Side-chain changes in a nanobody designed against a CdiI immunity protein

The starting design is a 118-residue nanobody whose binding loops sit against a largely acidic surface of a CdiI immunity protein domain-containing protein from Enterobacterales. All structures and effects on binding described here are computed, and none has been measured.

Target sequence: MQKFNLLDQLIFGYFNQDYDLINDGEESMEGIIKLYKNRFMDWMLKDLIDEVDDFITAYGDGVEDEFEKRYGHDFSPELWETTALEFLMTVRRIASEK

Starting design: QLQLVESGGGLVQAGGSLRLSCTASGSTILMGWFRQGPGKEREFVASILRKGGKTYYADSVKGRFTISRDNAKNTLYLQMNSLKSEDTAVYYCAANTKPRRIGYYPHWGKGTRVTVSS

Backbone model:
Amino acid sequence: MQKFNLLDQLIFGYFNQDYDLINDGEESMEGIIKLYKNRFMDWMLKDLIDEVDDFITAYGDGVEDEFEKRYGHDFSPELWETTALEFLMTVRRIASEK
Amino acid sequence: QLQLVESGGGLVQAGGSLRLSCTASGSTILMGWFRQGPGKEREFVASILRKGGKTYYADSVKGRFTISRDNAKNTLYLQMNSLKSEDTAVYYCAANTKPRRIGYYPHWGKGTRVTVSS
Repeated sequence: MQKFNLLDQLIFGYFNQDYDLINDGEESMEGIIKLYKNRFMDWMLKDLIDEVDDFITAYGDGVEDEFEKRYGHDFSPELWETTALEFLMTVRRIASEK
Repeated sequence: QLQLVESGGGLVQAGGSLRLSCTASGSTILMGWFRQGPGKEREFVASILRKGGKTYYADSVKGRFTISRDNAKNTLYLQMNSLKSEDTAVYYCAANTKPRRIGYYPHWGKGTRVTVSS
């Protein structure tokens, strides 16, 4: 099975049911992703981007279903008014910023 | 605190129709209807997401009830058609203002009573 340790860490650690209590007052999706990113050394950000790309490539048209299977207990993109693909692309974009 | 105020309950004959409304004092991510019949536990009826309008229904009401919302007015609706005596209950509006999970509703109205007579 493919491993997505950094994505798992982001979602289970920062987007769980207590997200509004554990993110230093940050409650927005992009703000929470930035909090997570800011804990990384620059070389680790490439690994995060690679995990996003690997997830999308591994599942293709099935990305929404597989994201739901892996993360749906803790995180429902629908409630954040987004999709799994849009969420992943947002992670990728923020991880790519200077 | 978020306020939810239901209206539209009343007495209706079996086979009839009724429309419930719920006005929220602010914006919500998820709104839904629950009901509690005499001597029964509270049960889920229907819910609707703010964006995209995705809906969820209990099996017992599919095809007869239609949930909808007007986001500009912060108002939730339940159109109830083909009413049966088993639909007799107090109907509660419920909502969540933050993205948590689909089944979690921390905010509740006081309810509006629906009585279906034969």

Residues are numbered sequentially along each chain, not by an antibody scheme. In the binder's first loop, CDR1, I29 rests on target L79. In and around CDR2, binder L49, K54 and Y56 meet target E78, while binder R50 and K51 engage target E81. In CDR3, K98 forms salt bridges with target D20 and E27, and P99 lies against target Y19, L79 and W80. Binder R100 pairs with target D20, binder R100 and R101 hydrogen-bond to target Q17, and binder I102 touches target L79. Each candidate is made from, and compared with, the best binder so far, called the reference.

1. I29M makes the nanobody less likely to bind, by the model. The branched isoleucine lies against target L79, and a longer, more flexible methionine may fit there less well, although the candidate cannot be placed reliably enough to tell.

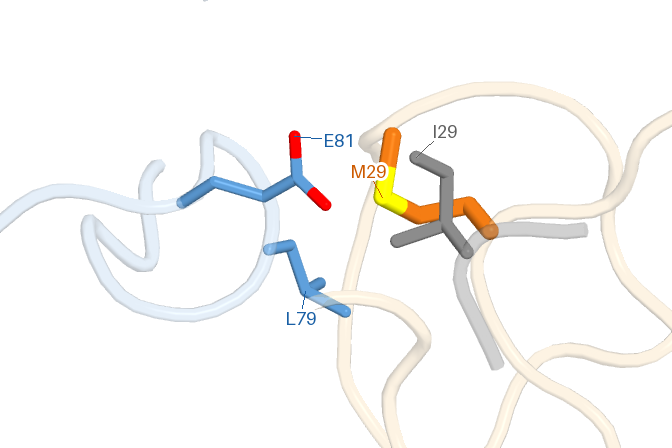
I29M near target L79 and E81, with the old side chain gray, the new one orange and target residues blue. The close-ups each come from a single predicted structure, whose polar contacts are dashed; the discussion ignores those that don't recur across predictions.

2. With R101L, predicted binding becomes less likely. The arginine touches and hydrogen-bonds to target Q17. A leucine side chain cannot form that bond, a plausible cost, though its own contacts are uncertain.

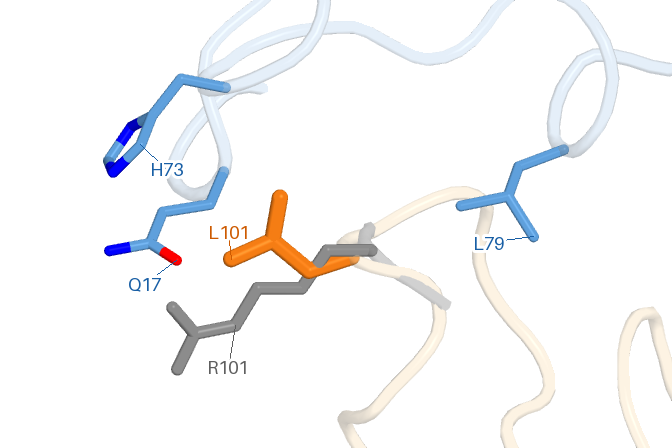
R101L with target Q17, H73 and L79.

3. I29L leaves the modelled chance of binding about the same and is not kept. Leucine matches isoleucine in size and hydrophobicity, so it may serve equally beside target L79, but no dependable structure confirms this.

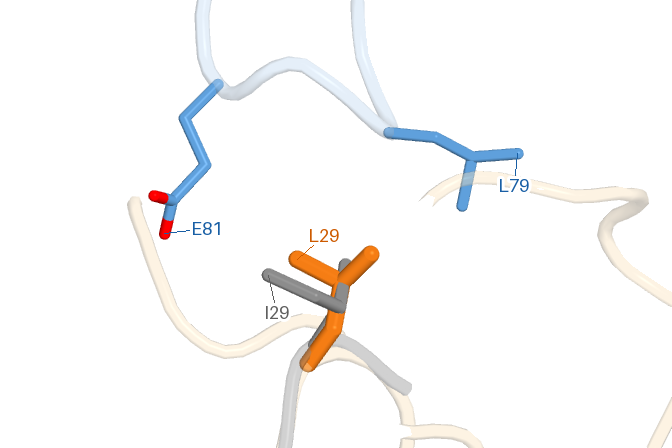
I29L beside target L79 and E81.

4. The model rates R50S less likely to bind. Serine is short and uncharged, so the probable cause is loss of the salt bridge to target E81. How this candidate sits is unresolved.

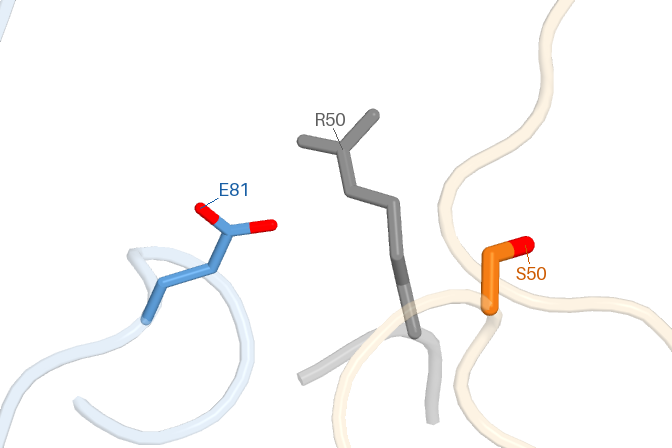
R50S and target E81.

5. R101S lowers the predicted likelihood of binding. Its placement is uncertain, but since both a small polar residue and the hydrophobic leucine fall short, arginine's reach or charge appears useful near target Q17.

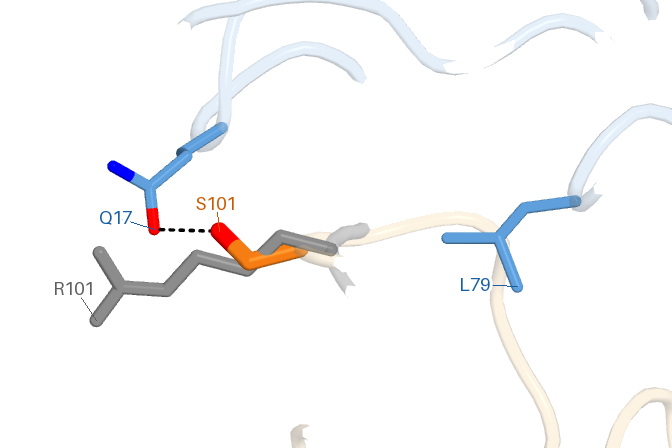
R101S with target Q17 and L79.

6. Together, R50W and K54R are less likely to bind, by the model. Tryptophan cannot form the salt bridge to target E81, whereas arginine could still pair with target E78. The first loss would echo R50S, but the paired mutations and an unreliable structure leave the blame unassigned.

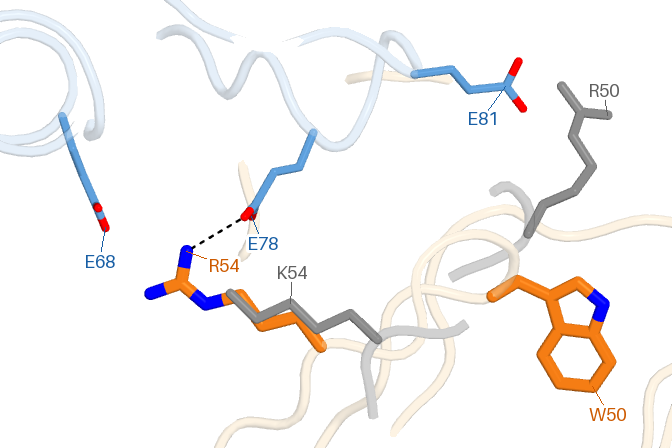
R50W and K54R with target E68, E78 and E81.

7. L30K with G103D makes no appreciable difference to the prediction, and the starting design remains the reference. The lysine reaches target L79, where the leucine has no lasting contact, while binder position 103 stays unengaged. An added contact need not bring a gain.

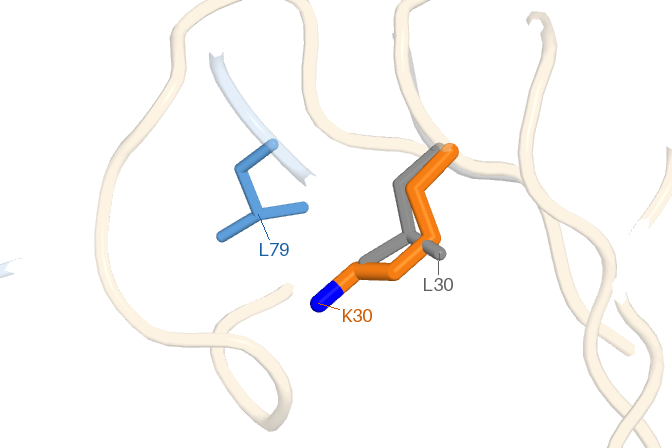
L30K beside target L79.

8. P106E, late in CDR3, is more likely to bind, by the model, and becomes the reference. Neither proline nor glutamate touches the target consistently, so contacts do not explain the gain. Removing proline's backbone constraint may let the loop settle differently.

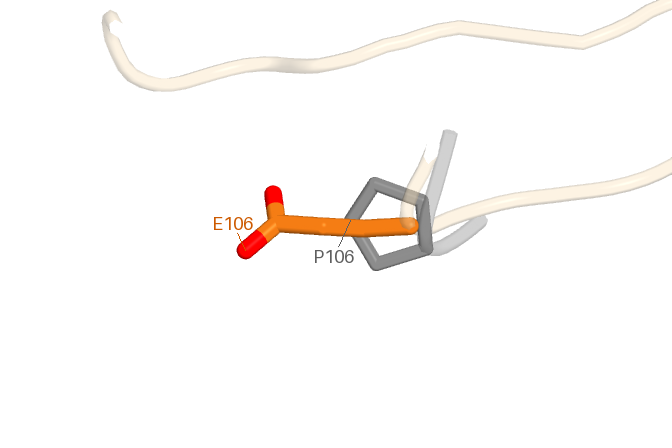
P106E, with no target residue near enough to draw.

9. A candidate carrying I29L and Y56K is predicted to be about as likely to bind as the reference and is set aside. Binder residue 29 shifts from target L79 to E81. Hydrogen bonds from binder Y56 to target E78 and from binder K51 to the target E81 backbone disappear, while binder R101 gains contact with target H73. These changes may offset one another.

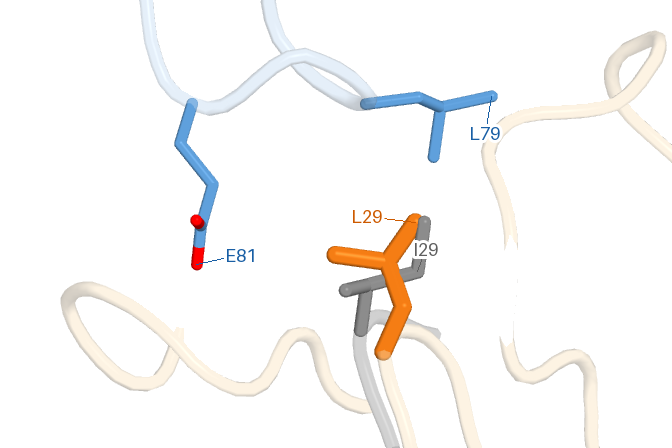
I29L near target L79 and E81.

10. Y105F leaves the computed prospect of binding essentially unchanged and is not retained. Neither ring makes a persistent contact with the target, which fits the tyrosine hydroxyl being dispensable.

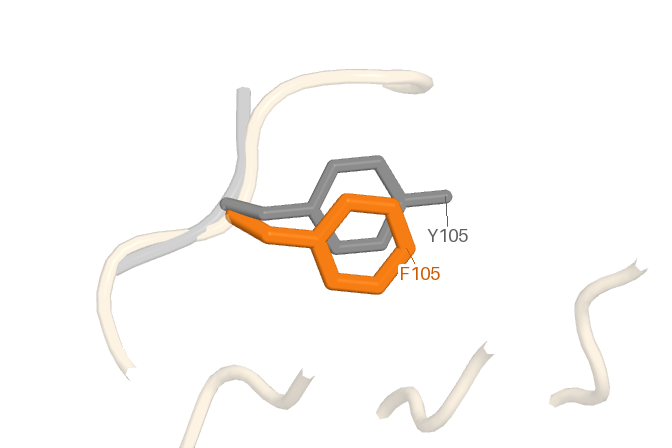
Y105F, with no target residue within drawing range.

11. Combining L30N and T97E makes binding more likely in the model, and both join P106E in the reference. Binder L30 by now touches target L79, as does the asparagine replacing it, while position 97 holds no contact before or after. Elsewhere, binder I29, R100 and R101 gain contact with target E81, Q17 and H73, respectively. This suggests an indirect adjustment of the loops, for which neither mutation can take sole credit.

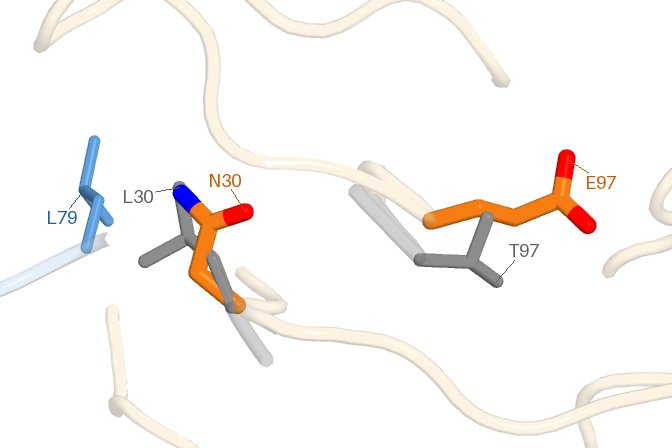
L30N and T97E with target L79.

12. Y104Q is about as likely to bind as the reference, by the model, and is not adopted. The tyrosine only grazes target Q17, and the glutamine does not stay in touch. Target Q17 also loses its contact with binder R100 and its hydrogen bond to the binder R101 backbone, at no evident cost.

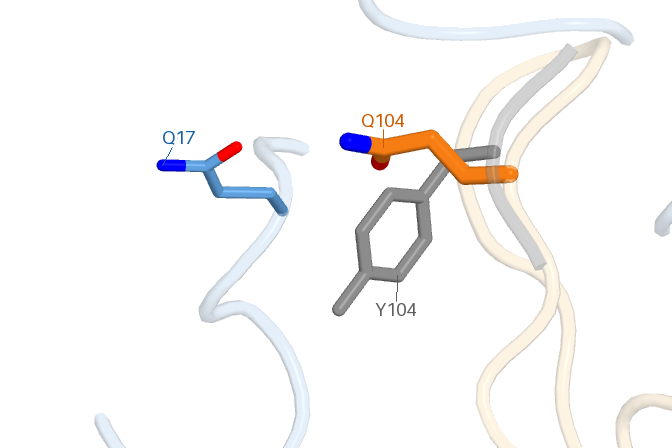
Y104Q and target Q17.

13. Pairing I29L with Y104Q leaves the prediction level, so the reference stands. Leucine keeps the contact with target E81, and here glutamine brushes target Q17 as tyrosine does, consistent with a little-altered interface.

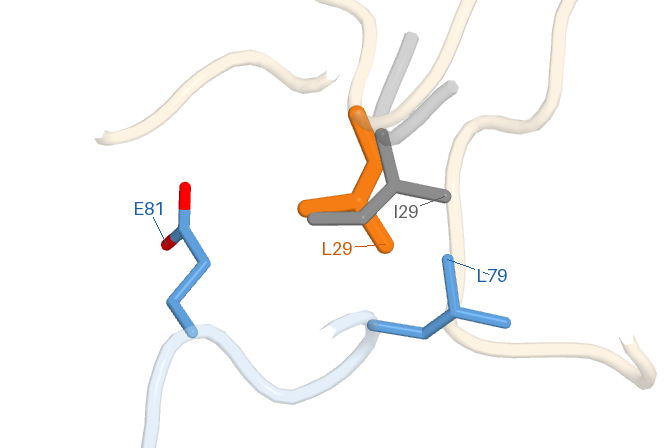
I29L with target L79 and E81.

14. P99L with R100K is far less likely to bind, by the model. In the reference, the proline nests against target L79 and W80, while the arginine pairs with target D20 and hydrogen-bonds to the target Q17 backbone. Leucine lacks the rigid ring, and lysine keeps the charge but offers fewer hydrogen-bond donors. Either could matter, and the candidate yields no trustworthy structure.

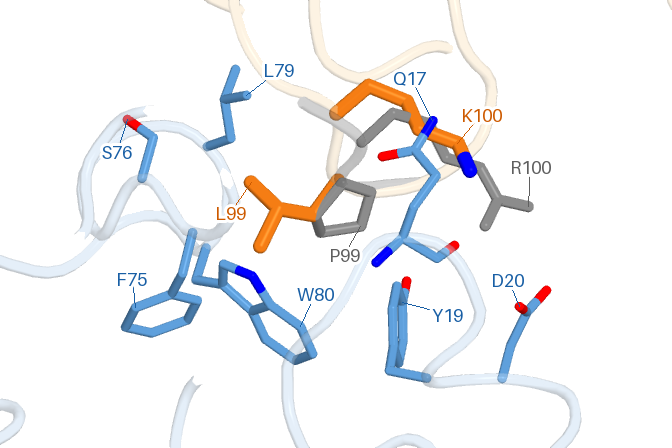
P99L and R100K laid onto the reference's pose, with target Q17, Y19, D20, L79 and W80 among the residues drawn.

15. P99F and R101Y together make predicted binding far less likely. Phenylalanine may be too bulky for the proline's place against target L79 and W80, and tyrosine removes a positive charge beside target H73. The new contacts are unknown. Both large losses involve replacing binder P99, though neither isolates it.

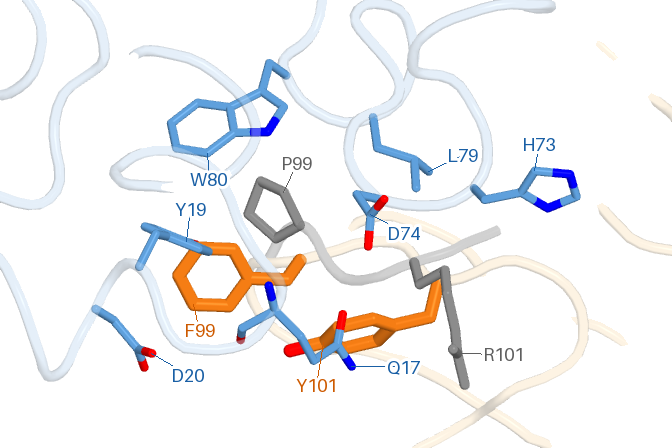
P99F and R101Y laid onto the reference's pose, with target residues including Q17, H73, L79 and W80.

16. G103R has no clear effect on the modelled likelihood of binding and is dropped. Like the glycine, the arginine finds no stable partner, suggesting that extra positive charge alone does little on this acidic target.

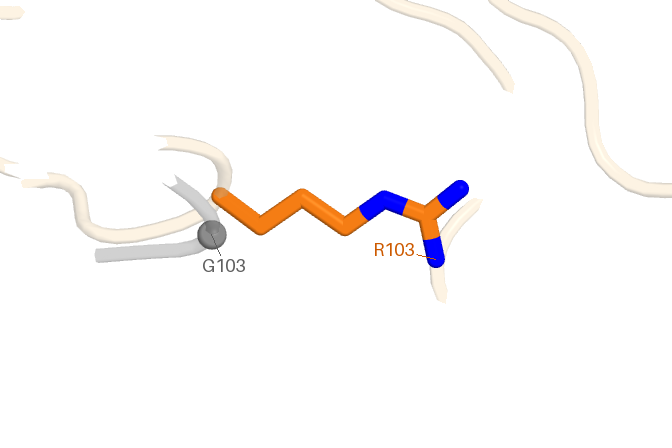
G103R, with no target residue close enough to show.

17. The model finds I29L with Y104N less likely to bind. Leucine still meets target E81, but asparagine gives up the light touch on target Q17, and binder R100 and R101 lose contacts with that residue. Y104Q alone loses the same contacts without penalty, so they are an incomplete explanation. Comparison with candidate 13 points to asparagine, perhaps through an effect on loop shape.

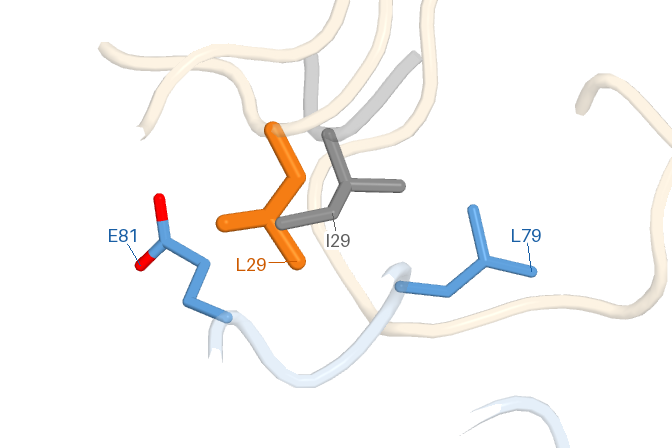
I29L alongside target L79 and E81.

18. With I29L, Y104Q and Y105A, the nanobody is far more likely to bind, by the model, and this candidate becomes the reference. Leucine keeps the contact with target E81, and neither binder Q104 nor A105 engages the target steadily. Binder R101 gains hydrogen bonds to the backbone of target G72 and H73. Meanwhile binder N30 leaves target L79, binder R100 leaves target Q17, and binder E106 approaches the like-charged target D20. Only Y105A separates this candidate from candidate 13, so it accounts for the gain in this background, possibly because removing the ring lets CDR3 reposition.

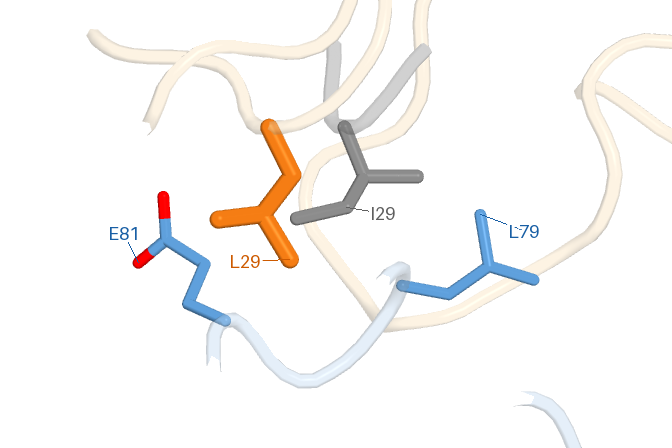
I29L shown with target L79 and E81.

The best design overall is candidate 18, which carries I29L, L30N, T97E, Y104Q, Y105A and P106E. It is predicted to be far more likely to bind than the starting design, with moderate confidence in its interface.

Final design: QLQLVESGGGLVQAGGSLRLSCTASGSTLNMGWFRQGPGKEREFVASILRKGGKTYYADSVKGRFTISRDNAKNTLYLQMNSLKSEDTAVYYCAANEKPRRIGQAEHWGKGTRVTVSS

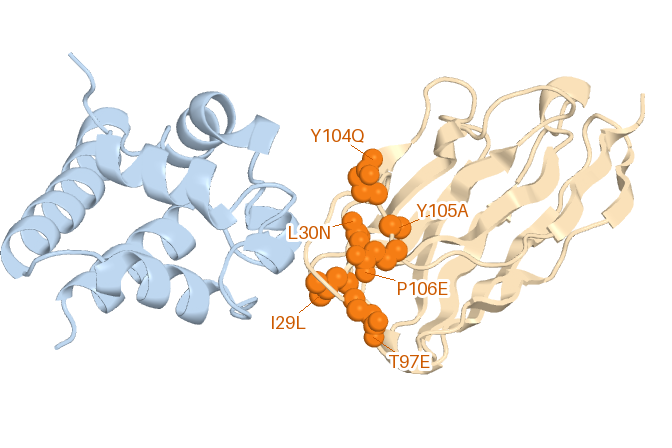
The whole final complex, with the target pale blue, the binder pale orange and side chains that differ from the start as orange spheres.

The predictions favor a binder whose long, positive side chains meet specific target carboxylates: R50 at target E81, K54 at target E78, K98 at target D20 and E27, and R100 at target D20. Binder L49, K51 and Y56 add packing and hydrogen bonds around target E78 and E81. The model also prefers a compact proline at binder position 99, against target Y19, L79 and W80, and an arginine at binder position 101 that can reach the backbone of target G72 and H73. Single mutations support R50 and R101, while the case for the others rests on contacts or combined changes.

At the edge of the interface, binder position 29 accepts isoleucine or leucine, whereas methionine fares worse. The predictions argue against uncharged replacements for R50 or R101, larger residues at 99 combined with changes to the neighboring arginines, and asparagine at 104. They favor keeping the contact core and varying the loop residues around it, with glutamate at 106, the N30 and E97 pair, and above all a small alanine at 105 alongside L29 and Q104.